# Shaping a minibinder against adenylyl-sulfate kinase

A phenylalanine on a loop of bacterial adenylyl-sulfate kinase offered an aromatic surface in a site rich in charged side chains and backbone hydrogen-bonding groups. A 63-residue, three-helix minibinder laid its second helix across this site. All structures were modelled, and every change in binding described here was predicted rather than measured.

Target sequence: MTFRFDPPKLVDNDYKLTKSVKSRDLFKPTGLITRQNREARNRHRSYIIWLTGLSGSGKSTIARELERVLFEKKYQVMILDGDIVRHGLNSDLGFSLEDRKENIRRIGETARLLMEAGIITICAFISPYSSDRKRVREIVPEGEFIEIFVDCPLEECERRDPKGLYKKARSGLIKNFTGIDDPFEMPNKPEILIDTQKLTVEESVNKILKYLSKNSYFLDPAEV

Starting binder: MSILDELEDILEYYENDKDPSDYDDDDWEIFELLAWQLDADGSDRAKRLYARLNDMLLRARSA

Predicted complex (target, then binder):
């Protein structure tokens, strides 16, 4: 039997204390080597790329191809997805709604730490609730959180449905399925919109790369 | 026809056909929904299916 982890008062106090003494300009939590030092050595900026979208929208496929392209360009890049984090960091979480929200919170904090380590961090999660995505955005410096809505309309996801999961959700055999009987809250102002009915995986990655280039995410910090 | 038959079919796909190294967040939504429904059912069969799901996930950690 797995015990559900409820945040204790101690966890709440640690969280509140962290929030009350929050200044990104005062202290670096990672010691004497700063993120700017790491970026200069790496010769690229670090930031978080967050892909959100319905099940079956192609988030993981786009994330993996983006990682491959950035890696071949010699960027320090890493994917966080639901499977990777569930094998360690989040292995104590069960399956409640509260646990789903805590999962996203921990992923956001982990992505922030990887970014501080100089890594371009690609997060691919359904992440259906705007409040959870907003919370992650709020712990990241302005301009360093790039939200990508992988837009596959529900009816197209249902048409693709290679294992019949949307069909089972429609018939009520699977309950609380995101987009059917649990909400998916579309991003209001994502930095990038990927229309998967119009764009291939390659074209989607190219659109992301163009955004990064046009917004100076590829500038070498040593040369600015 | 049976709800548990349908849930077992999904579990068998993950046990036998899907490579655990290819699991992503979409797959984990399904694992969460399976776990919730099996727990809510509570029958002896549902408990055995829940145990199979957990065993599969523990083995996937080792891959």
């Amino acid at each position: 039997m797995t015990f559900r982890f409820d945040p204790p008062k101690l966890v709440d106090n640690d969280y509140k204390l962290t929030k009350s003494v929050k200044s990104r300009d005062l202290f670096k939590p990672t010691g004497l080597i700063t993120r700017q030092n790491r970026e200069a050595r790496n010769r690229h900026r670090s930031y978080i790329i967050w892909l959100t979208g319905l099940s079956g929208s192609g988030k993981s496929t786009i994330a993996r191809e983006l990682e491959r392209v950035l890696f071949e360009k010699k960027y320090q890049v890493m994917i966080l997805d639901g499977d990777i984090v569930r094998h360690g960091l989040n292995s104590d979480l069960g399956f409640s709604l509260e646990d789903r929200k805590e999962n996203i919170r921990r992923i956001g904090e982990t992505a922030r730490l990887l970014m501080e380590a100089g890594i371009i961090t690609i997060c691919a999660f359904i992440s259906p609730y705007s409040s959870d995505r907003k919370r992650v955005r709020e712990i990241v410096p302005e301009g360093e959180f790039i939200e990508i809505f992988v837009d596959c309309p529900l009816e197209e996801c249902e048409r693709r449905d290679p294992k019949g999961l949307y069909k089972k959700a429609r018939s009520g055999l699977i309950k609380n399925f995101t987009g059917i009987d649990d909400p998916f809250e579309m991003p209001n102002k994502p930095e990038i919109l990927i229309d998967t009915q119009k764009l291939t995986v390659e074209e989607s990655v190219n659109k992301i790369l163009k955004y990064l280039s046009k917004n100076s995410y590829f500038l070498d910090p040593a040369e600015v | 026809m049976s709800i548990l038959d349908e849930l077992e079919d999904i579990l068998e796909y993950y046990e036998n056909d899907k490579d655990p190294s290819d699991y992503d967040d979409d797959d984990w939504e399904i694992f969460e929904l399976l776990a919730w429904q099996l727990d809510a059912d509570g029958s002896d069969r549902a408990k055995r299916l829940y145990a199979r799901l957990n065993d599969m996930l523990l083995r996937a950690r080792s891959a």

Substitutions were always in the binder, and each mutant was compared with its parent, the best design up to that point.

## The central helix and its flanks

E29->A + I30->Q was computed to be strongly unfavorable. In the parent's helix 2, E29 lay against target I126 and hydrogen-bonded to T178, including its backbone, while I30 rested on target L165 and F177. The mutant could not be placed reliably. Losing a hydrogen-bond acceptor or bringing an amide to a nonpolar patch could each have been responsible.

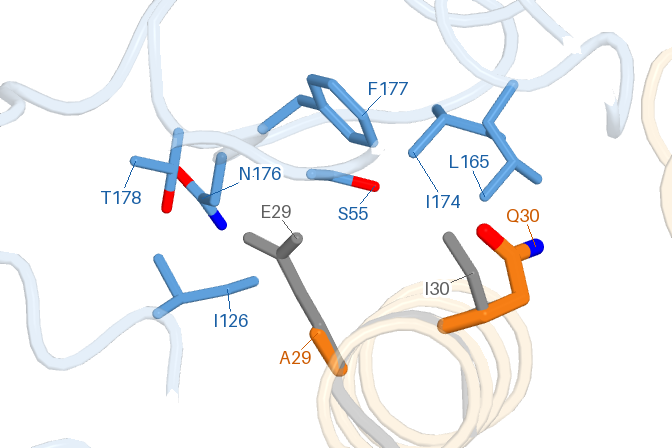
E29->A + I30->Q near target I126, L165, F177 and T178, with old side chains gray, new ones orange and target residues blue. Only one of the repeated predictions is pictured each time, with dashes for its possible hydrogen bonds; the discussion ignores those that don't recur across predictions.

I10->F + D24->H also came out as highly unfavorable, with no dependable model of the complex. I10 in helix 1 had touched target L165, K168 and I174, and the loop residue D24 had touched target S60. Either new ring might have crowded its neighbors, but the pair did not separate their effects.

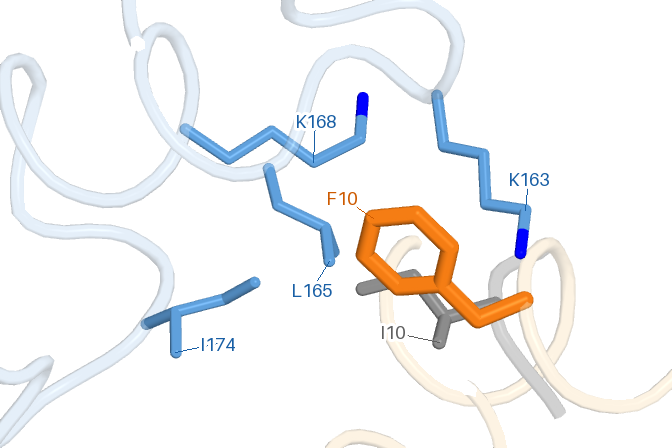
I10->F beside target K163, L165, K168 and I174.

Y23->H was computed to be neutral, and the parent was kept. In the loop before helix 2, histidine preserved tyrosine's contact with target D83, and its backbone now hydrogen-bonded to that residue. Meanwhile, binder W28 traded packing on target D83 for H87, and binder D25 left target G82. These gains and losses may have cancelled.

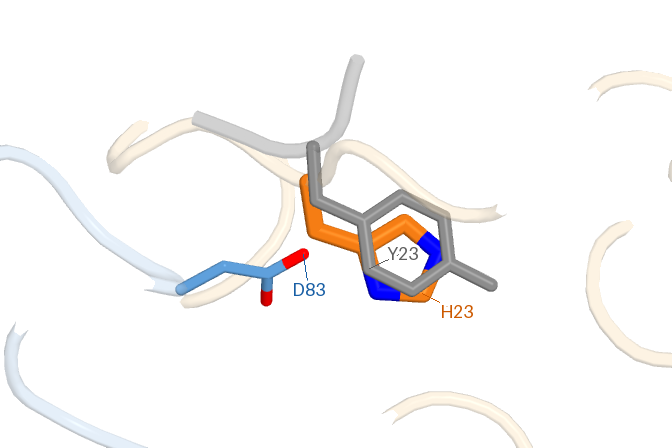
Y23->H next to target D83.

For L7->Y + E32->D, the computed effect was very unfavorable. L7 in helix 1 had only grazed target L173, whereas E32 in helix 2 had formed salt bridges with target R86 and R100 and leaned on F95. Tyrosine added bulk and aspartate shortened the acid's reach, but the mutant's placement was uncertain and neither could be singled out.

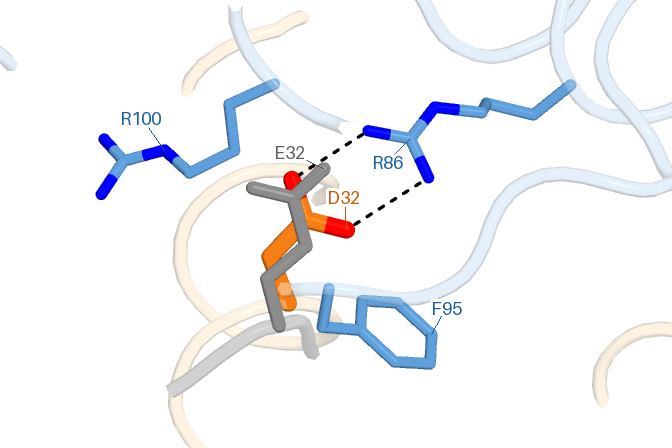
E32->D with target R86, F95 and R100.

## Helix 2 between the target's loops

L33->I was computed to be favorable and gave the new parent. Both isomers packed from helix 2 against target I174, N176 and F177, and binder I10 lost its contact with target I174, so the contacts did not explain the gain. Branching closer to the backbone perhaps fitted this loop better.

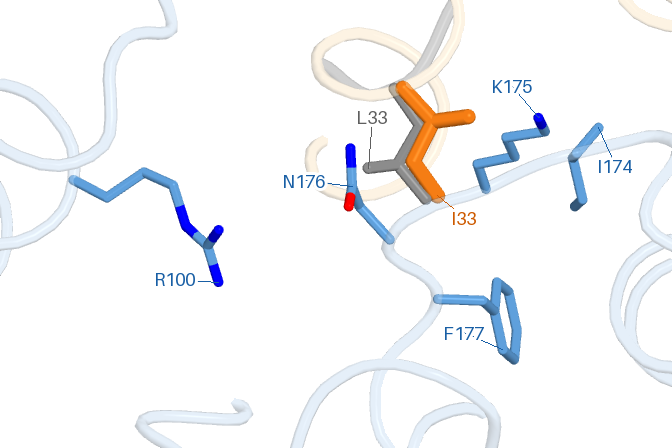
L33->I against target I174, N176 and F177.

E32->G, too, was favorable in the computation and was carried forward. Glycine gave up the salt bridges to target R86 and R100 and scarcely reached F95, while binder W36 lost a contact with target N176. Nothing in these contacts accounted for the improvement. One possibility was that the bridges had not repaid the cost of desolvating and immobilizing glutamate, a common problem for surface ion pairs.

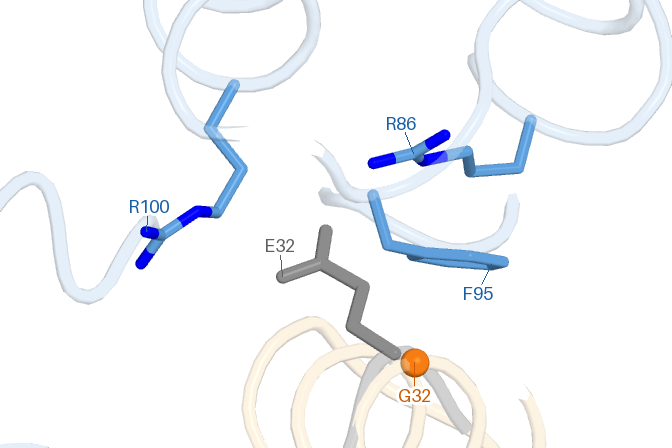
E32->G facing target R86, F95 and R100.

I10->W + W28->H was computed to be markedly unfavorable. Tryptophan at position 10 kept target L165 and K168 and added I174, and binder I3 reached target L173. In helix 2, histidine at position 28 retained packing on target G82, D83 and R86 and the hydrogen bond to D83, but lost F95. The missing aromatic contact was a plausible cause, although so was the extra bulk in helix 1.

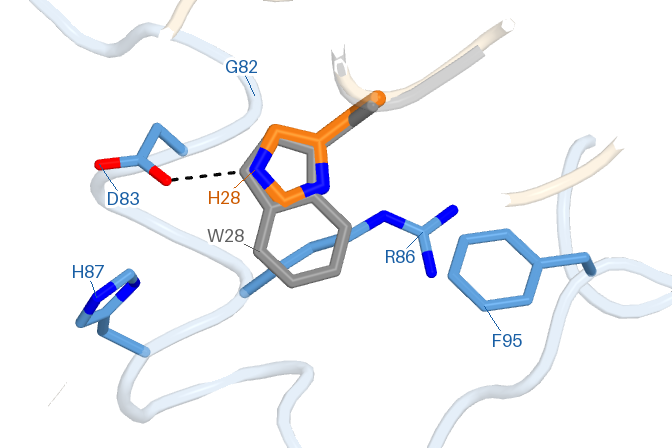
W28->H among target G82, D83, R86, H87 and F95.

The computed effect of Q37->L was large and unfavorable. Farther along helix 2, glutamine had hydrogen-bonded to the backbone of target L173 and K175 and packed on I174 and K175. Leucine, unable to make those bonds, met target G172 and F177 instead, and the binder shifted. Binder E29 gained a salt bridge to target R100, but binder D22 lost its bridge to target R64. The amide probably helped hold the helix in register.

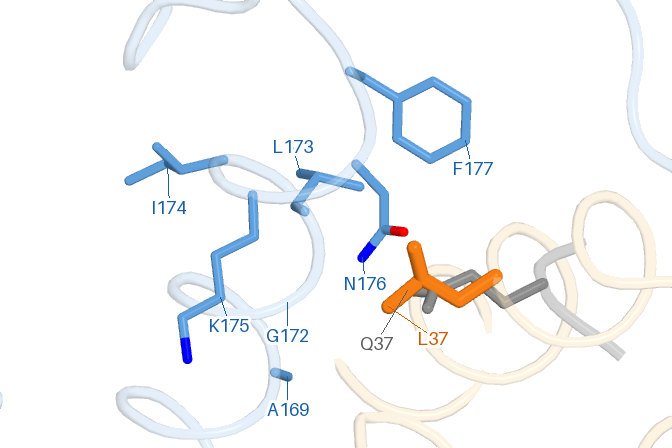
Q37->L near target G172, L173, I174, K175 and F177.

E29->Y was computed to be sharply unfavorable. Tyrosine kept the contact with target I126 and the hydrogen bonds to T178, added packing on R100, F177 and T178, and bonded to the N176 backbone. These richer contacts did not explain the result; the position may have preferred glutamate's charge or slimmer shape.

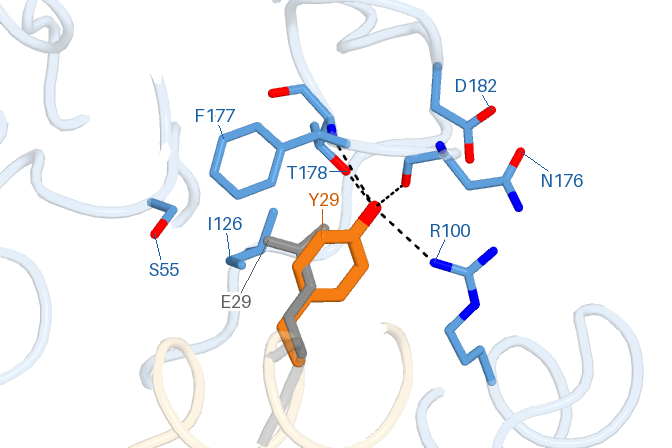
E29->Y surrounded by target R100, I126, N176, F177 and T178.

## Helix 1 and the middle of helix 2

Y13->D gave an unfavorable computed change. The tyrosine in helix 1 had rested on target K163, whereas aspartate made no lasting contact. A ring lying along the lysine was apparently worth more than an opposite charge on a short side chain.

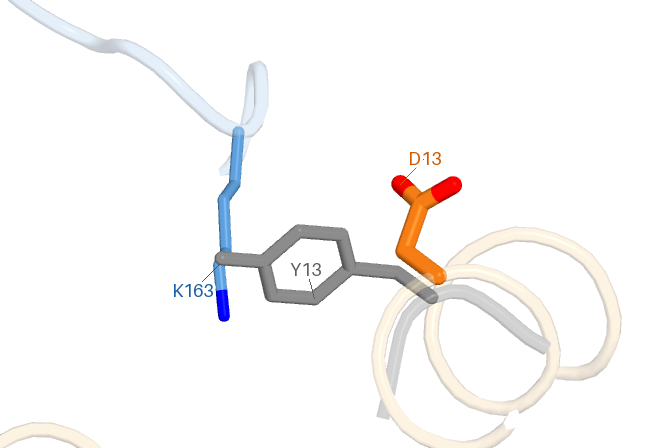
Y13->D beside target K163.

I33->L, a reversion, was computed to be unfavorable, in agreement with the earlier comparison. Leucine touched target N176 as well as I174 and F177, and binder I10 regained target I174. However, binder E29 lost its bond to the target T178 backbone and binder A35 left target F95, suggesting that isoleucine seated the helix better.

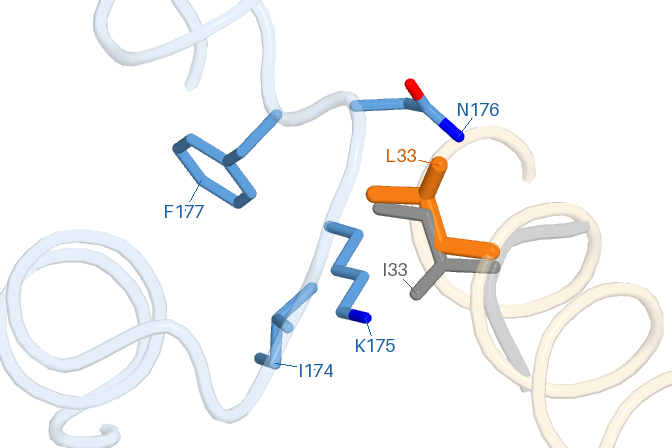
I33->L against target I174, K175, N176 and F177.

With E29->P, the prediction was strongly unfavorable. Proline only brushed target F95 and I126 and made no hydrogen bond to T178, and binder A35 lost target F95. Lacking a backbone NH, proline may also have distorted the helix. Like alanine and tyrosine, it removed a carboxylate that this position appeared to need.

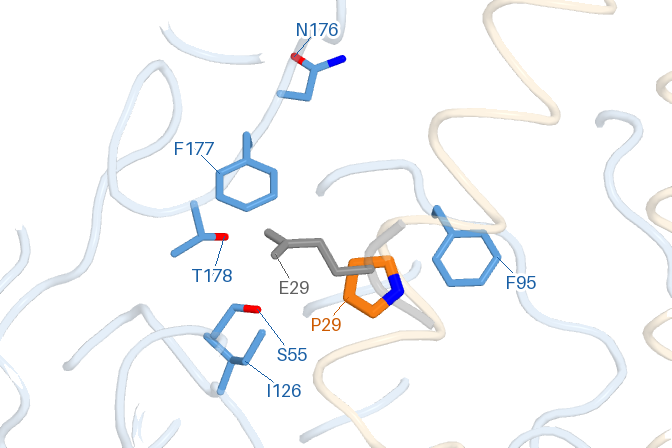
E29->P near target F95, I126 and T178.

## The binder's loop and the face of helix 2

Y23->F + W36->M was computed to be favorable, and both substitutions entered the parent. Phenylalanine kept the loop's packing on target D83 without the hydroxyl. In helix 2, W36 had made no consistent contact, whereas the flexible, nonpolar methionine settled on target F95. That new packing was an appealing explanation, but neither substitution was tested alone.

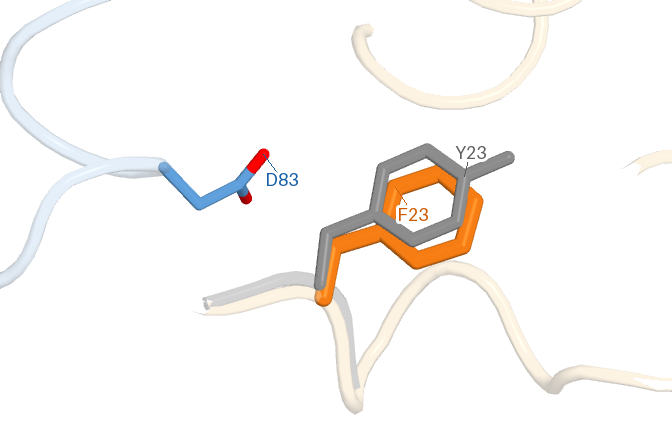
Y23->F next to target D83.

I30->V made little computed difference and was not retained. Shorter by a carbon, valine kept target L165 but no longer reached F177, so that contact seemed dispensable while the position stayed nonpolar.

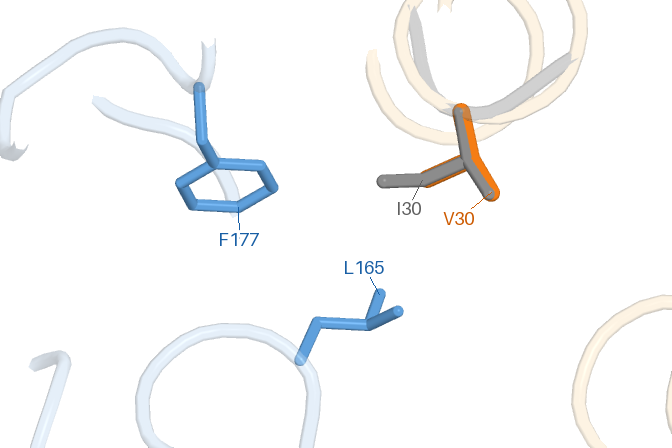
I30->V with target L165 and F177.

D25->A was computed to be severely unfavorable. At the start of helix 2, aspartate had packed on target G82 and F125 and hydrogen-bonded to the I126 backbone. Alanine kept only F125. Binder W28 gained target H87 but lost its hydrogen bond to target D83, and binder F23 also left D83. The aspartate therefore seemed to position its neighbors as well as itself.

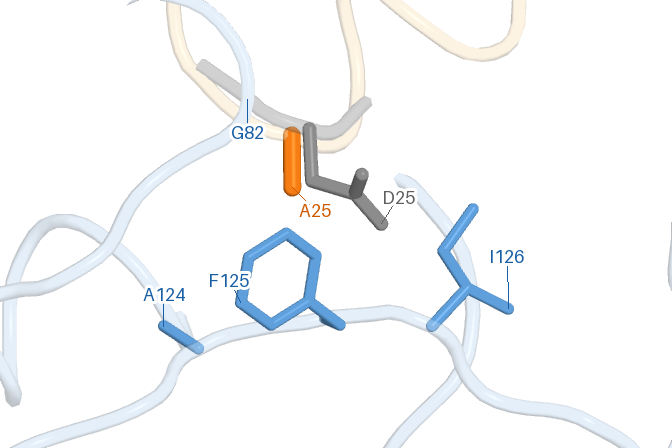
D25->A among target G82, A124, F125 and I126.

## The rim of the interface

R61->K was neutral by computation, leaving the parent unchanged. From helix 3, lysine still lay against target H87 but lacked arginine's hydrogen bond to its backbone, which suggested that this bond contributed little.

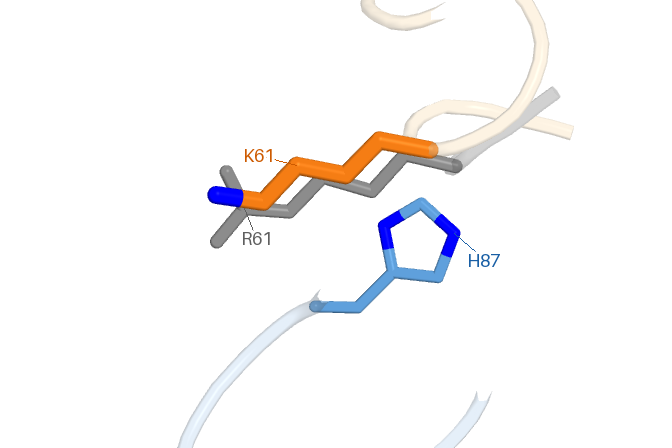
R61->K beside target H87.

For S21->M, the computed change was negligible, and serine stayed. Both side chains at this loop position only skimmed target R64, so methionine presumably found little to pack against.

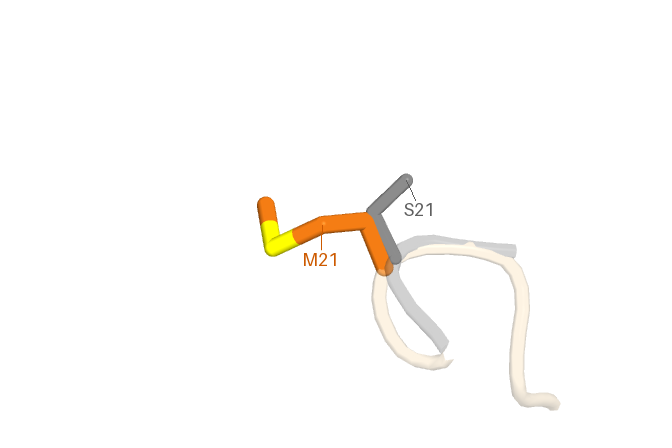
S21->M, with no target residue close enough to be drawn.

## The interface as a whole

The best design carried Y23->F + E32->G + L33->I + W36->M, and its binding was computed to be far more favorable than that of the starting binder, with a confidently modelled interface.

Final binder: MSILDELEDILEYYENDKDPSDFDDDDWEIFGILAMQLDADGSDRAKRLYARLNDMLLRARSA

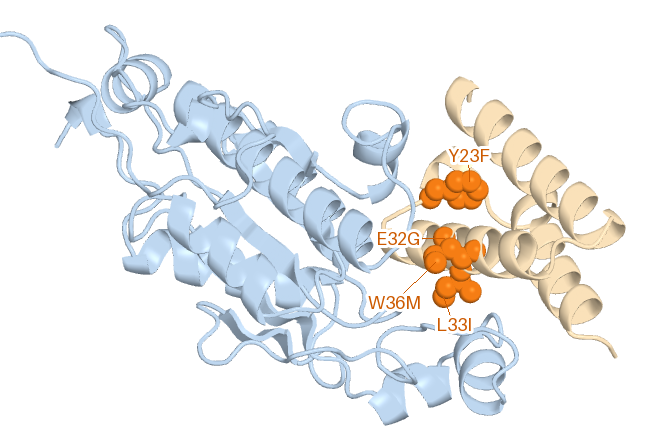
The final complex, with the target pale blue, the binder pale orange and the side chains that differ from the start as orange spheres.

The predictions favored a second helix whose polar side chains hydrogen-bonded to the target's backbone: binder D25 to target I126, E29 to target T178, and Q37 to target L173 and K175. Around these they favored nonpolar packing, with isoleucine rather than leucine at binder position 33 against target I174 and F177, isoleucine or valine at 30 against target L165, and tyrosine over aspartate at 13 against target K163. Binder W28 and M36 on target F95, and binder F23 on target D83, belonged to the preferred arrangement, though the evidence for them came from paired substitutions.

Glycine was preferred to a salt-bridging glutamate at binder position 32, and positions 21 and 61 tolerated the changes tried. The predictions argued most clearly against replacing binder D25 or Q37 with nonpolar side chains, against a large ring or proline at position 29, and against assuming that added contacts meant a better design.